What is the target, and what is known about the binder? The target is the PurS subunit of phosphoribosylformylglycinamidine synthase from Propionibacteriaceae, a protein of the purine synthesis pathway. The binder is a nanobody, a single antibody domain that usually binds through three loops, CDR1, CDR2 and CDR3. Structures and outcomes alike are computed, not measured: the effect of each sequence change is inferred from how a structure prediction model rates the interface. Whether any of these designs really binds is unknown.

Target sequence: MGFFSRSKSNKSADNNKSSQQEQVAPGQVSETDRAKRVVVNVMPKPEILDPQGKAVSASLRRLGYEGLSVRQGKRFEIEVEGEITDERLEQIRHAAETLLANTVIEKFDVTVEMA

Starting design: QVQLVESGGGLVQAGGSLRLSCAASGRTVVILAMGWFRQAPGKEREIVGAIFVFGRKTYYADSVRGRVTISRDYAQNTVYLQMNSLKPEDTAVYYCAAETTWTSDTEVTEEQFDYWGQGTQVTVSS

Predicted starting complex, target first:
């Protein structure tokens, strides 16, 4: 699993040969071949005013859609070249914390998507 | 998607030790955290501890701090809960759980865990 991989290991980066192929059962696609990207969703914190969501909510009411409240966010789909390792995941989390979100007013989540 | 199988529960005397195991299998999502929860008869289920890919690497509830250790086995895709100095109040069903969506919250809650094992009984006799 990603969490139980080699992130805490004191290994050097000497795996330049990288395993040529993970063992794949006959007729099955390798897990490595299916992991394609990391998704970061960013939303305003619940206590923070969301002017764009409020504007959408008001427009929906004018169009006759009642009883709807909207909050707006951002979705980032991050294609990763090579293996999605724990180290890569931590780099992406850090980028999300420092670049993709303003953590004073926003929260974010991270998921790894399989193709 | 993810299947979690606990083992290692049983009857143990107060002051003794026990090691629980949780083997994870399944492949459609990547696991970002694993945790151990317990539910004693007549009580709400509570967290025991968790191990994470991000940020804080391990978390332990105050009620067990210093007596438990969460560790992992890379080769077997298994997480362990080592419990020492066991007390009768540690008697409970222990559940393994996994998180596939990590959030930037600071509080570890049951709602963050998407997949759950069947539970294993731990009974501590006096």
């Amino acid at each position: 699993m990603g969490f139980f991989s080699r992130s805490k290991s004191n290994k050097s980066a000497d795996n330049n040969k990288s395993s040529q192929q993970e063992q794949v059962a006959p007729g099955q696609v390798s897990e490595t071949d299916r992991a394609k990207r990391v998704v970061v969703n960013v939303m305003p914190k619940p206590e923070i005013l969301d002017p764009q969501g409020k504007a959408v909510s008001a427009s929906l009411r004018r169009l006759g859609y009642e009883g709807l409240s909207v909050r707006q966010g951002k979705r980032f789909e991050i294609e990763v070249e090579g293996e999605i390792t724990d180290e890569r995941l931590e780099q992406i989390r850090h980028a999300a914390e420092t670049l993709l979100a303003n953590t004073v007013i926003e929260k974010f989540d991270v998921t790894v998507e399989m193709a | 998607q993810v299947q979690l199988v606990e083992s290692g529960g049983g009857l143990v005397q107060a002051g003794g030790s026990l090691r629980l195991s949780c083997a994870a299998s399944g492949r459609t999502v990547v696991i970002l955290a694993m945790g151990w929860f317990r539910q004693a008869p007549g009580k709400e289920r509570e967290i025991v501890g968790a191990i994470f890919v991000f940020g804080r690497k391990t978390y332990y509830a105050d009620s067990v701090r210093g007596r438990v250790t969460i560790s992992r086995d890379y080769a077997q895709n298994t997480v362990y809960l080592q419990m020492n100095s066991l007390k009768p109040e540690d008697t409970a069903v222990y559940y393994c759980a996994a998180e596939t969506t990590w959030t930037s919250d600071t509080e570890v809650t049951e709602e963050q865990f998407d997949y759950w094992g069947q539970g294993t009984q731990v009974t501590v006799s006096s």

How does the starting design sit? Numbering runs straight along each chain. In the model, the nanobody covers a helix face of the target (D86, L89, E90, R93) and the neighboring strand from K107 to M114. From CDR3, the binder's W102 packs on the target's R93, F108 and V110 and pairs backbone to backbone with V110, while S104 hydrogen-bonds to F108 and T101 to T111. From CDR2, F54 lies over L89, E90, R93 and V110, and V53 meets F3 and D86. From CDR1, V30 packs on V112 and R27 forms a salt bridge with E31. Each candidate below is compared with the working design, which is replaced only when a candidate ranks better.

## Positions 32, 52 and 55

What happens when the binder takes L to D at position 32 in CDR1, with F to M at 52 and G to D at 55 in CDR2?

This candidate ranks far worse, and the starting design remains the working design. L32 lightly touches the target's F3, L89 and V110, G55 brushes E90, and F52 has no steady contact. With the mutations, the model finds no placement it trusts. A likely reason is that D32 puts a charge beside greasy residues, though the three mutations are not separated.

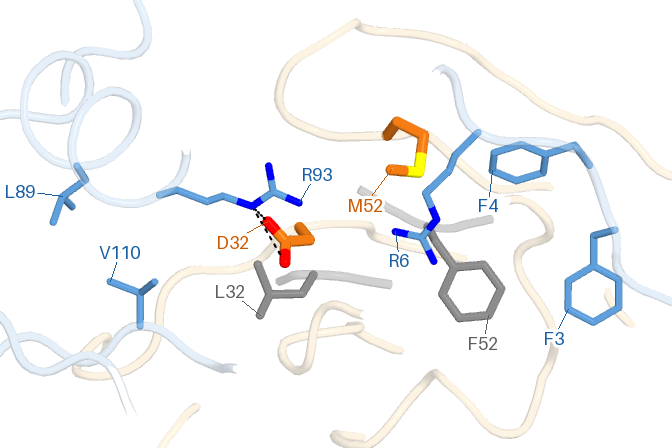
Close-up of L32D and F52M, with the old side chains gray, the new ones orange and target residues including F3, L89 and V110 blue. Dashes in these pictures mark polar contacts in a single prediction; the text counts only contacts that most of the models share.

## Positions 51 and 101

Can CDR3 carry an aromatic ring at its near end, with T to F at position 101, alongside I to V at 51 in CDR2?

The calculation disfavors the pair, so the working design stands. T101 packs on the target's D109 and hydrogen-bonds to T111; F101 keeps the packing but loses the hydrogen bond, as its side chain has no polar group to offer. V51 trades a faint touch on F4 for one on Q21, and the whole pose differs, so the blame cannot be assigned to one mutation.

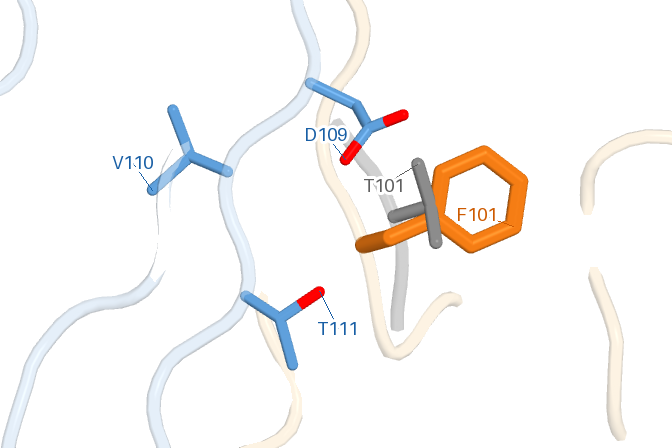
Close-up of T101F beside the target's D109, V110 and T111, with the old binder laid onto the new pose.

## Positions 28 and 101

Would a ring with a hydroxyl do better at 101? Here T goes to Y at position 101, and T to W at position 28 in CDR1.

This candidate also ranks worse and is not carried forward. W28 turns a light touch on the target's M114 into real packing, yet Y101 gives up D109 and the hydrogen bond to T111, keeping only packing on T111. The binder settles in a different pose. Bulk at 101 may be what disturbs the fit, but W28 is just as large a change.

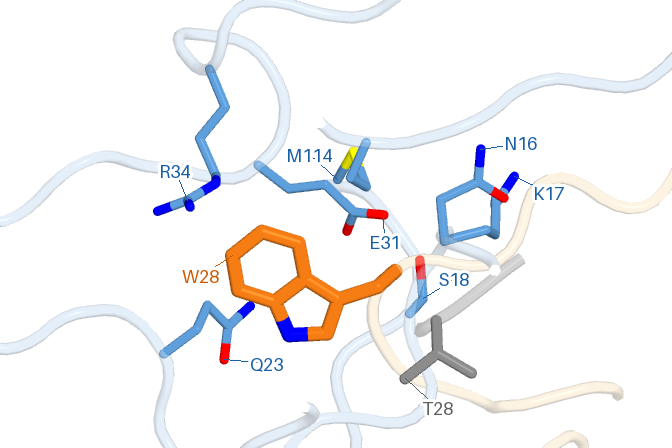
Close-up of T28W near target residues including M114, E31 and R34, with the old binder laid onto the new pose.

## Positions 26, 30 and 54

Does polarity help in the middle of the interface? This candidate takes G to L at position 26 and V to E at 30, both in CDR1, and F to Y at 54 in CDR2.

It is expected to hurt badly, and the working design is unchanged. There are gains: E30 forms a salt bridge with the target's K36 and still packs on V112, and L26 brushes M114. But where F54 packs on L89, E90, R93 and V110, Y54 keeps only L89, and T101 loses its hydrogen bond to T111. The lost packing at 54 may outweigh the new charge pair.

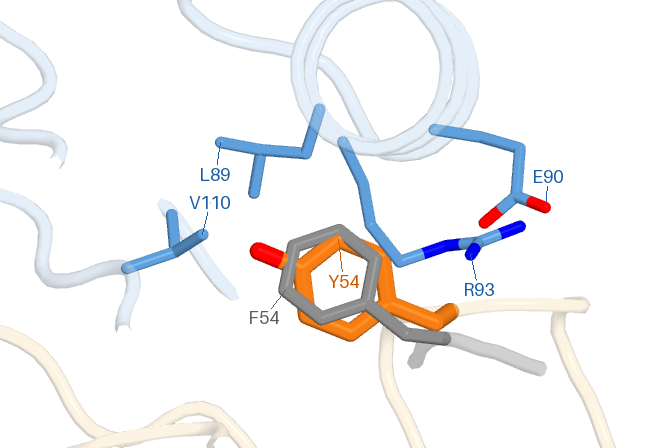
Close-up of F54Y with the target's L89, E90, R93 and V110.

## Positions 32, 51 and 55

What if three loop positions turn more polar together: L to S at position 32, I to R at 51 and G to H at 55?

The calculation strongly disfavors this, and nothing is carried forward. In the working design, L32 and I51 make light contact with greasy target residues, among them F3, F4 and L89, while G55 grazes E90. The changed binder has no dependable pose. Small, polar S32 and charged R51 both suit greasy surroundings poorly, which may be the cause; H55 cannot be judged apart from them.

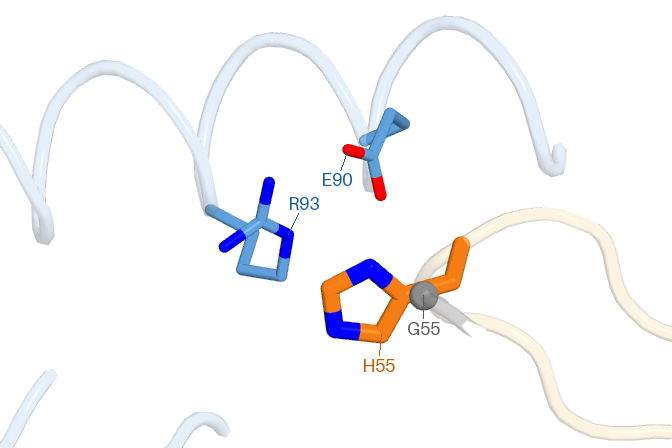
Close-up of G55H beside the target's E90 and R93.

## Positions 33 and 51

Can the binder accept A to K at position 33 in CDR1 together with I to T at 51 in CDR2?

It ranks worse, and the working design keeps its place. Neither A33 nor K33 steadily contacts the target, while position 51 moves from a faint touch on F4 to one on E22 as the pose changes. Contacts this slight do not explain the result, although a long charged side chain at 33 could disturb the binder's own packing.

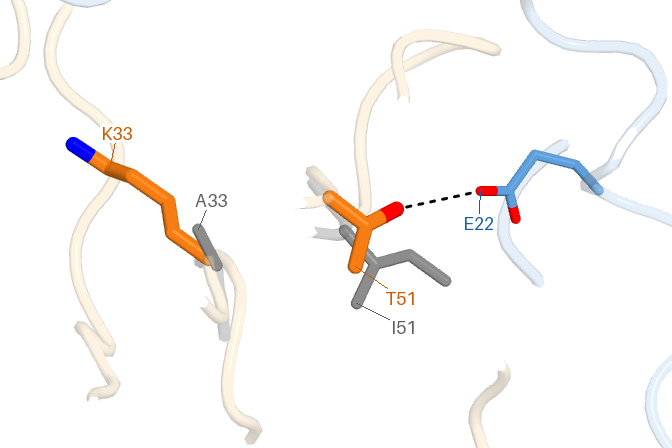
Close-up of I51T and A33K near the target's E22, with the old binder laid onto the new pose.

## Positions 29 and 52

What do two greasy swaps do, V to L at position 29 in CDR1 and F to L at 52 in CDR2?

The calculation sees almost no difference, which is not enough to replace the working design. L52 packs on the target's F4, where F52 has no steady contact, and L29 exchanges a brush with M114 for light touches on V112 and E113. The pose is different as well. Like replaces like in greasiness, which may be why so little is gained or lost.

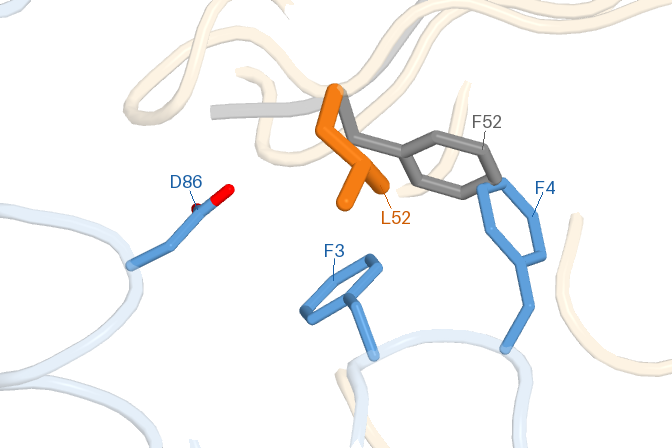
Close-up of F52L near the target's F3, F4 and D86, with the old binder laid onto the new pose.

## Positions 31, 33 and 53

How does the binder respond to I to N at position 31, A to Y at 33 and V to H at 53?

This candidate ranks far worse and is dropped. V53 packs on the target's F3 and D86, and I31 touches F3 lightly; after the mutations, the model cannot place the binder with confidence. Two greasy side chains near F3 become polar, a plausible cause, but the much bulkier Y33 arrives at the same time.

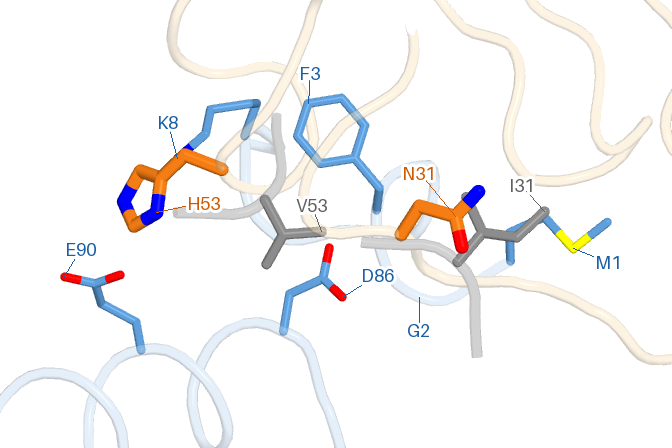
Close-up of V53H and I31N with target residues including F3, D86 and E90, the variant laid onto the earlier design's pose.

## Positions 32 and 51

What if position 32 loses its side chain, L to G, while I goes to V at position 51?

The pair is expected to hurt severely, so the working design continues. L32's light contacts with F3, L89 and V110 have no replacement, since G offers no side chain, and no trustworthy pose remains. V51 is a gentle change and was already part of a candidate that kept a pose, so suspicion leans toward G32 without settling on it.

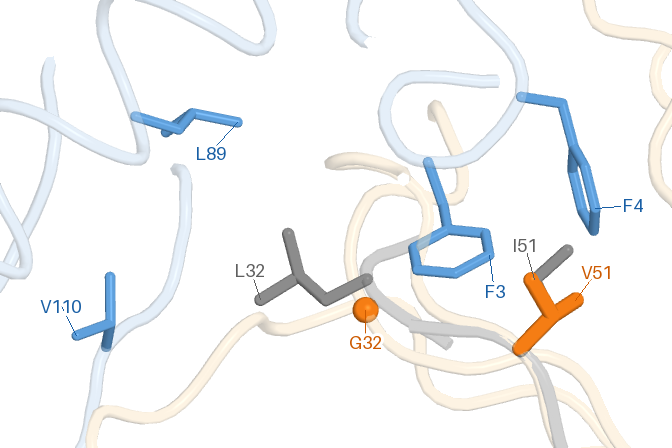
Close-up of L32G and I51V with the target's F3, F4, L89 and V110, the variant laid onto the earlier design's pose.

## Positions 51 and 102

How much rests on the tryptophan of CDR3? This candidate takes W to V at position 102 and I to M at 51.

It ranks far worse, and the working design stays. W102 packs on the target's R93, F108 and V110 and pairs with V110 through the backbone. With V102, the predicted pose falls apart. The smaller side chain cannot cover as much surface, a reasonable explanation, though M51 is present too.

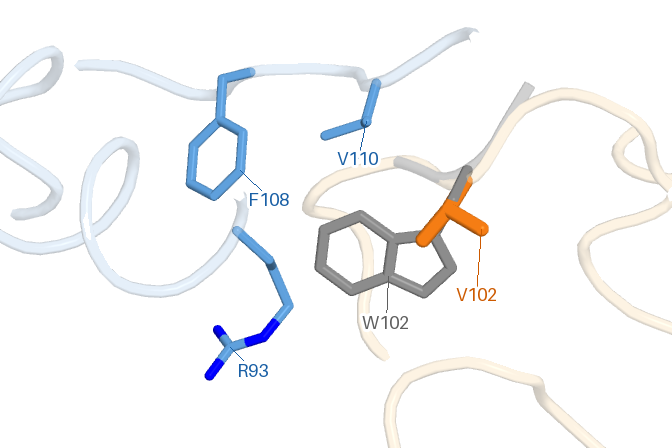
Close-up of W102V with the target's R93, F108 and V110, the variant laid onto the earlier design's pose.

## Positions 52, 54 and 55

Can CDR2 be rebuilt with F to K at position 52, F to L at 54 and G to R at 55?

The result is about level with the working design, which therefore stays. L54 keeps L89, R93 and V110 but drops E90. R55 adds a salt bridge with the target's E97 and a backbone hydrogen bond to E90, yet also sits close to R93, which carries the same charge. Attraction and repulsion may roughly cancel. K52 finds no steady contact.

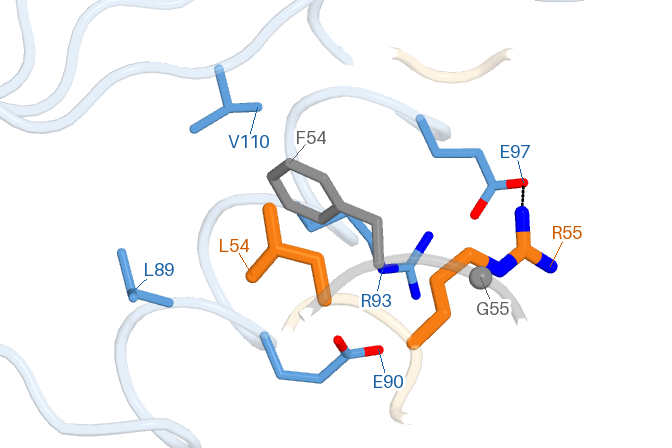
Close-up of F54L and G55R with target residues including E90, R93 and E97, the old binder laid onto the new pose.

## Positions 33 and 54

What if L replaces F at position 54 again, this time with A to G at position 33?

The calculation favors this candidate, and it becomes the working design, carrying G33 and L54. L54 packs on the same four residues as F54 did: L89, E90, R93 and V110. Position 33 makes no steady contact before or after. The pose shifts, but the listed contacts do not explain the gain, nor show which mutation brings it.

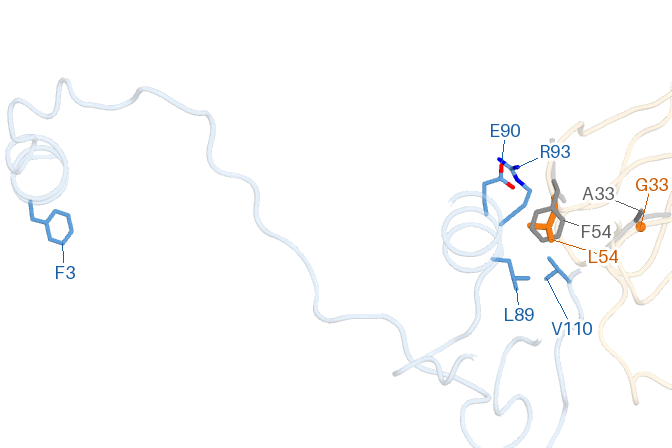
Close-up of F54L and A33G with target residues including L89, E90, R93 and V110.

## Positions 32, 55 and 99

Starting from that design, what do L to F at position 32, G to Q at 55 and E to Q at 99 in CDR3 do?

Together they rank better, and all three join the working design. L32 only grazes the strand and L89, whereas F32 packs on the target's L89, V110 and T111. Q55 keeps the backbone hydrogen bond to E90 and adds packing on R93. L54 gives up V110, and position 99 touches nothing steadily. The larger greasy surface of F32 probably contributes, but the three are not tested apart.

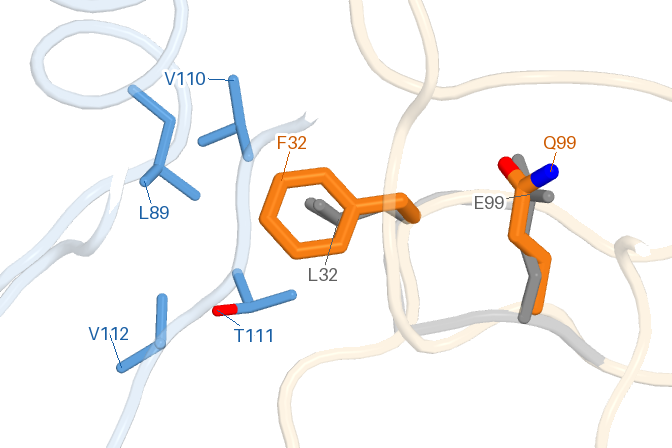
Close-up of L32F and E99Q with the target's L89, V110, T111 and V112, the old binder laid onto the new pose.

## Positions 32 and 54 again

Would still larger rings suit this patch, with F to W at position 32 and L to Y at 54?

This is strongly disfavored, and the working design holds. F32 packs on L89, V110 and T111, and L54 on L89, E90 and R93; with W32 and Y54, no reliable pose is left. Two bulkier side chains may crowd the space over L89, the target residue both positions share.

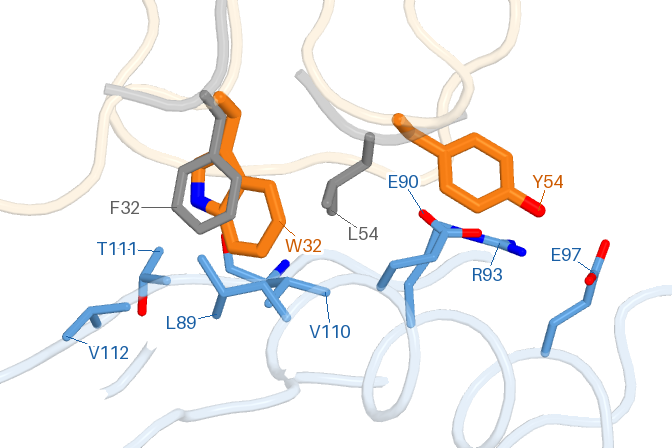
Close-up of L54Y and F32W with target residues including L89, R93 and V110, the variant laid onto the earlier design's pose.

## Positions 28, 54 and 100

And if position 54 shrinks instead, L to S, with T to S at 28 and T to F at 100 in CDR3?

The candidate ranks far worse and is set aside. S54 merely grazes E90 and R93 and loses L89, and Q55 loses both its hydrogen bond to E90 and its packing on R93. S28 gains packing on F3, while F100 touches V110 and T111 as lightly as T100 did. A short polar side chain at 54 leaves greasy L89 uncovered, a likely part of the trouble.

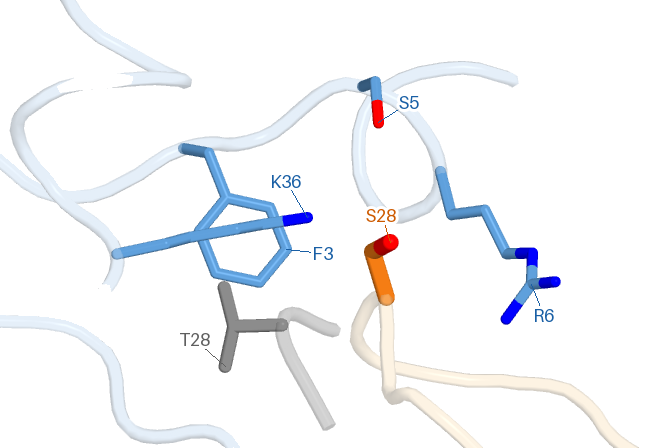
Close-up of T28S near the target's F3, S5, R6 and K36, with the old binder laid onto the new pose.

## The overall best

Which design comes out ahead? It is the one with F32, G33, L54, Q55 and Q99, predicted with a confident interface and ranked far better than the starting design.

Final design: QVQLVESGGGLVQAGGSLRLSCAASGRTVVIFGMGWFRQAPGKEREIVGAIFVLQRKTYYADSVRGRVTISRDYAQNTVYLQMNSLKPEDTAVYYCAAQTTWTSDTEVTEEQFDYWGQGTQVTVSS

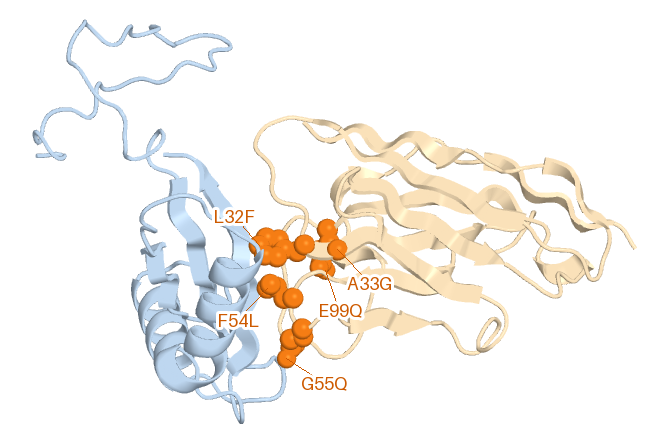
The whole final complex, with the target pale blue, the binder pale orange and the side chains that differ from the start as orange spheres.

## What this target wants from a binder

Which positions carry the interface, and what does each need? The predictions favor greasy side chains of the right size over L89 and the strand. At position 32, F is in the best design, while candidates with D, S, G or W there all rank far worse, always with other mutations alongside. At 54, L serves well; Y and S each appear only in candidates that fall far behind.

In CDR3, W102 and S104 hold the strand at F108 and V110. W102 is best kept, since the one candidate without it loses its pose, and S104 is never varied. At 101, T looks safer than F or Y, though both were tested in company.

At 55, Q fits beside E90 and R93; R is roughly neutral in its one candidate, and D and H appear only in failing combinations. V30 and V53 are sensible to keep greasy, against V112 and beside D86, as their polar replacements come in candidates that rank far worse.

What should be avoided? Chiefly charge or lost bulk at 32, oversized rings at 32 and 54 together, and polar swaps at 51, where no replacement tried has ranked better. Since most mutations were tested in groups, these are leanings of a model, best checked one mutation at a time.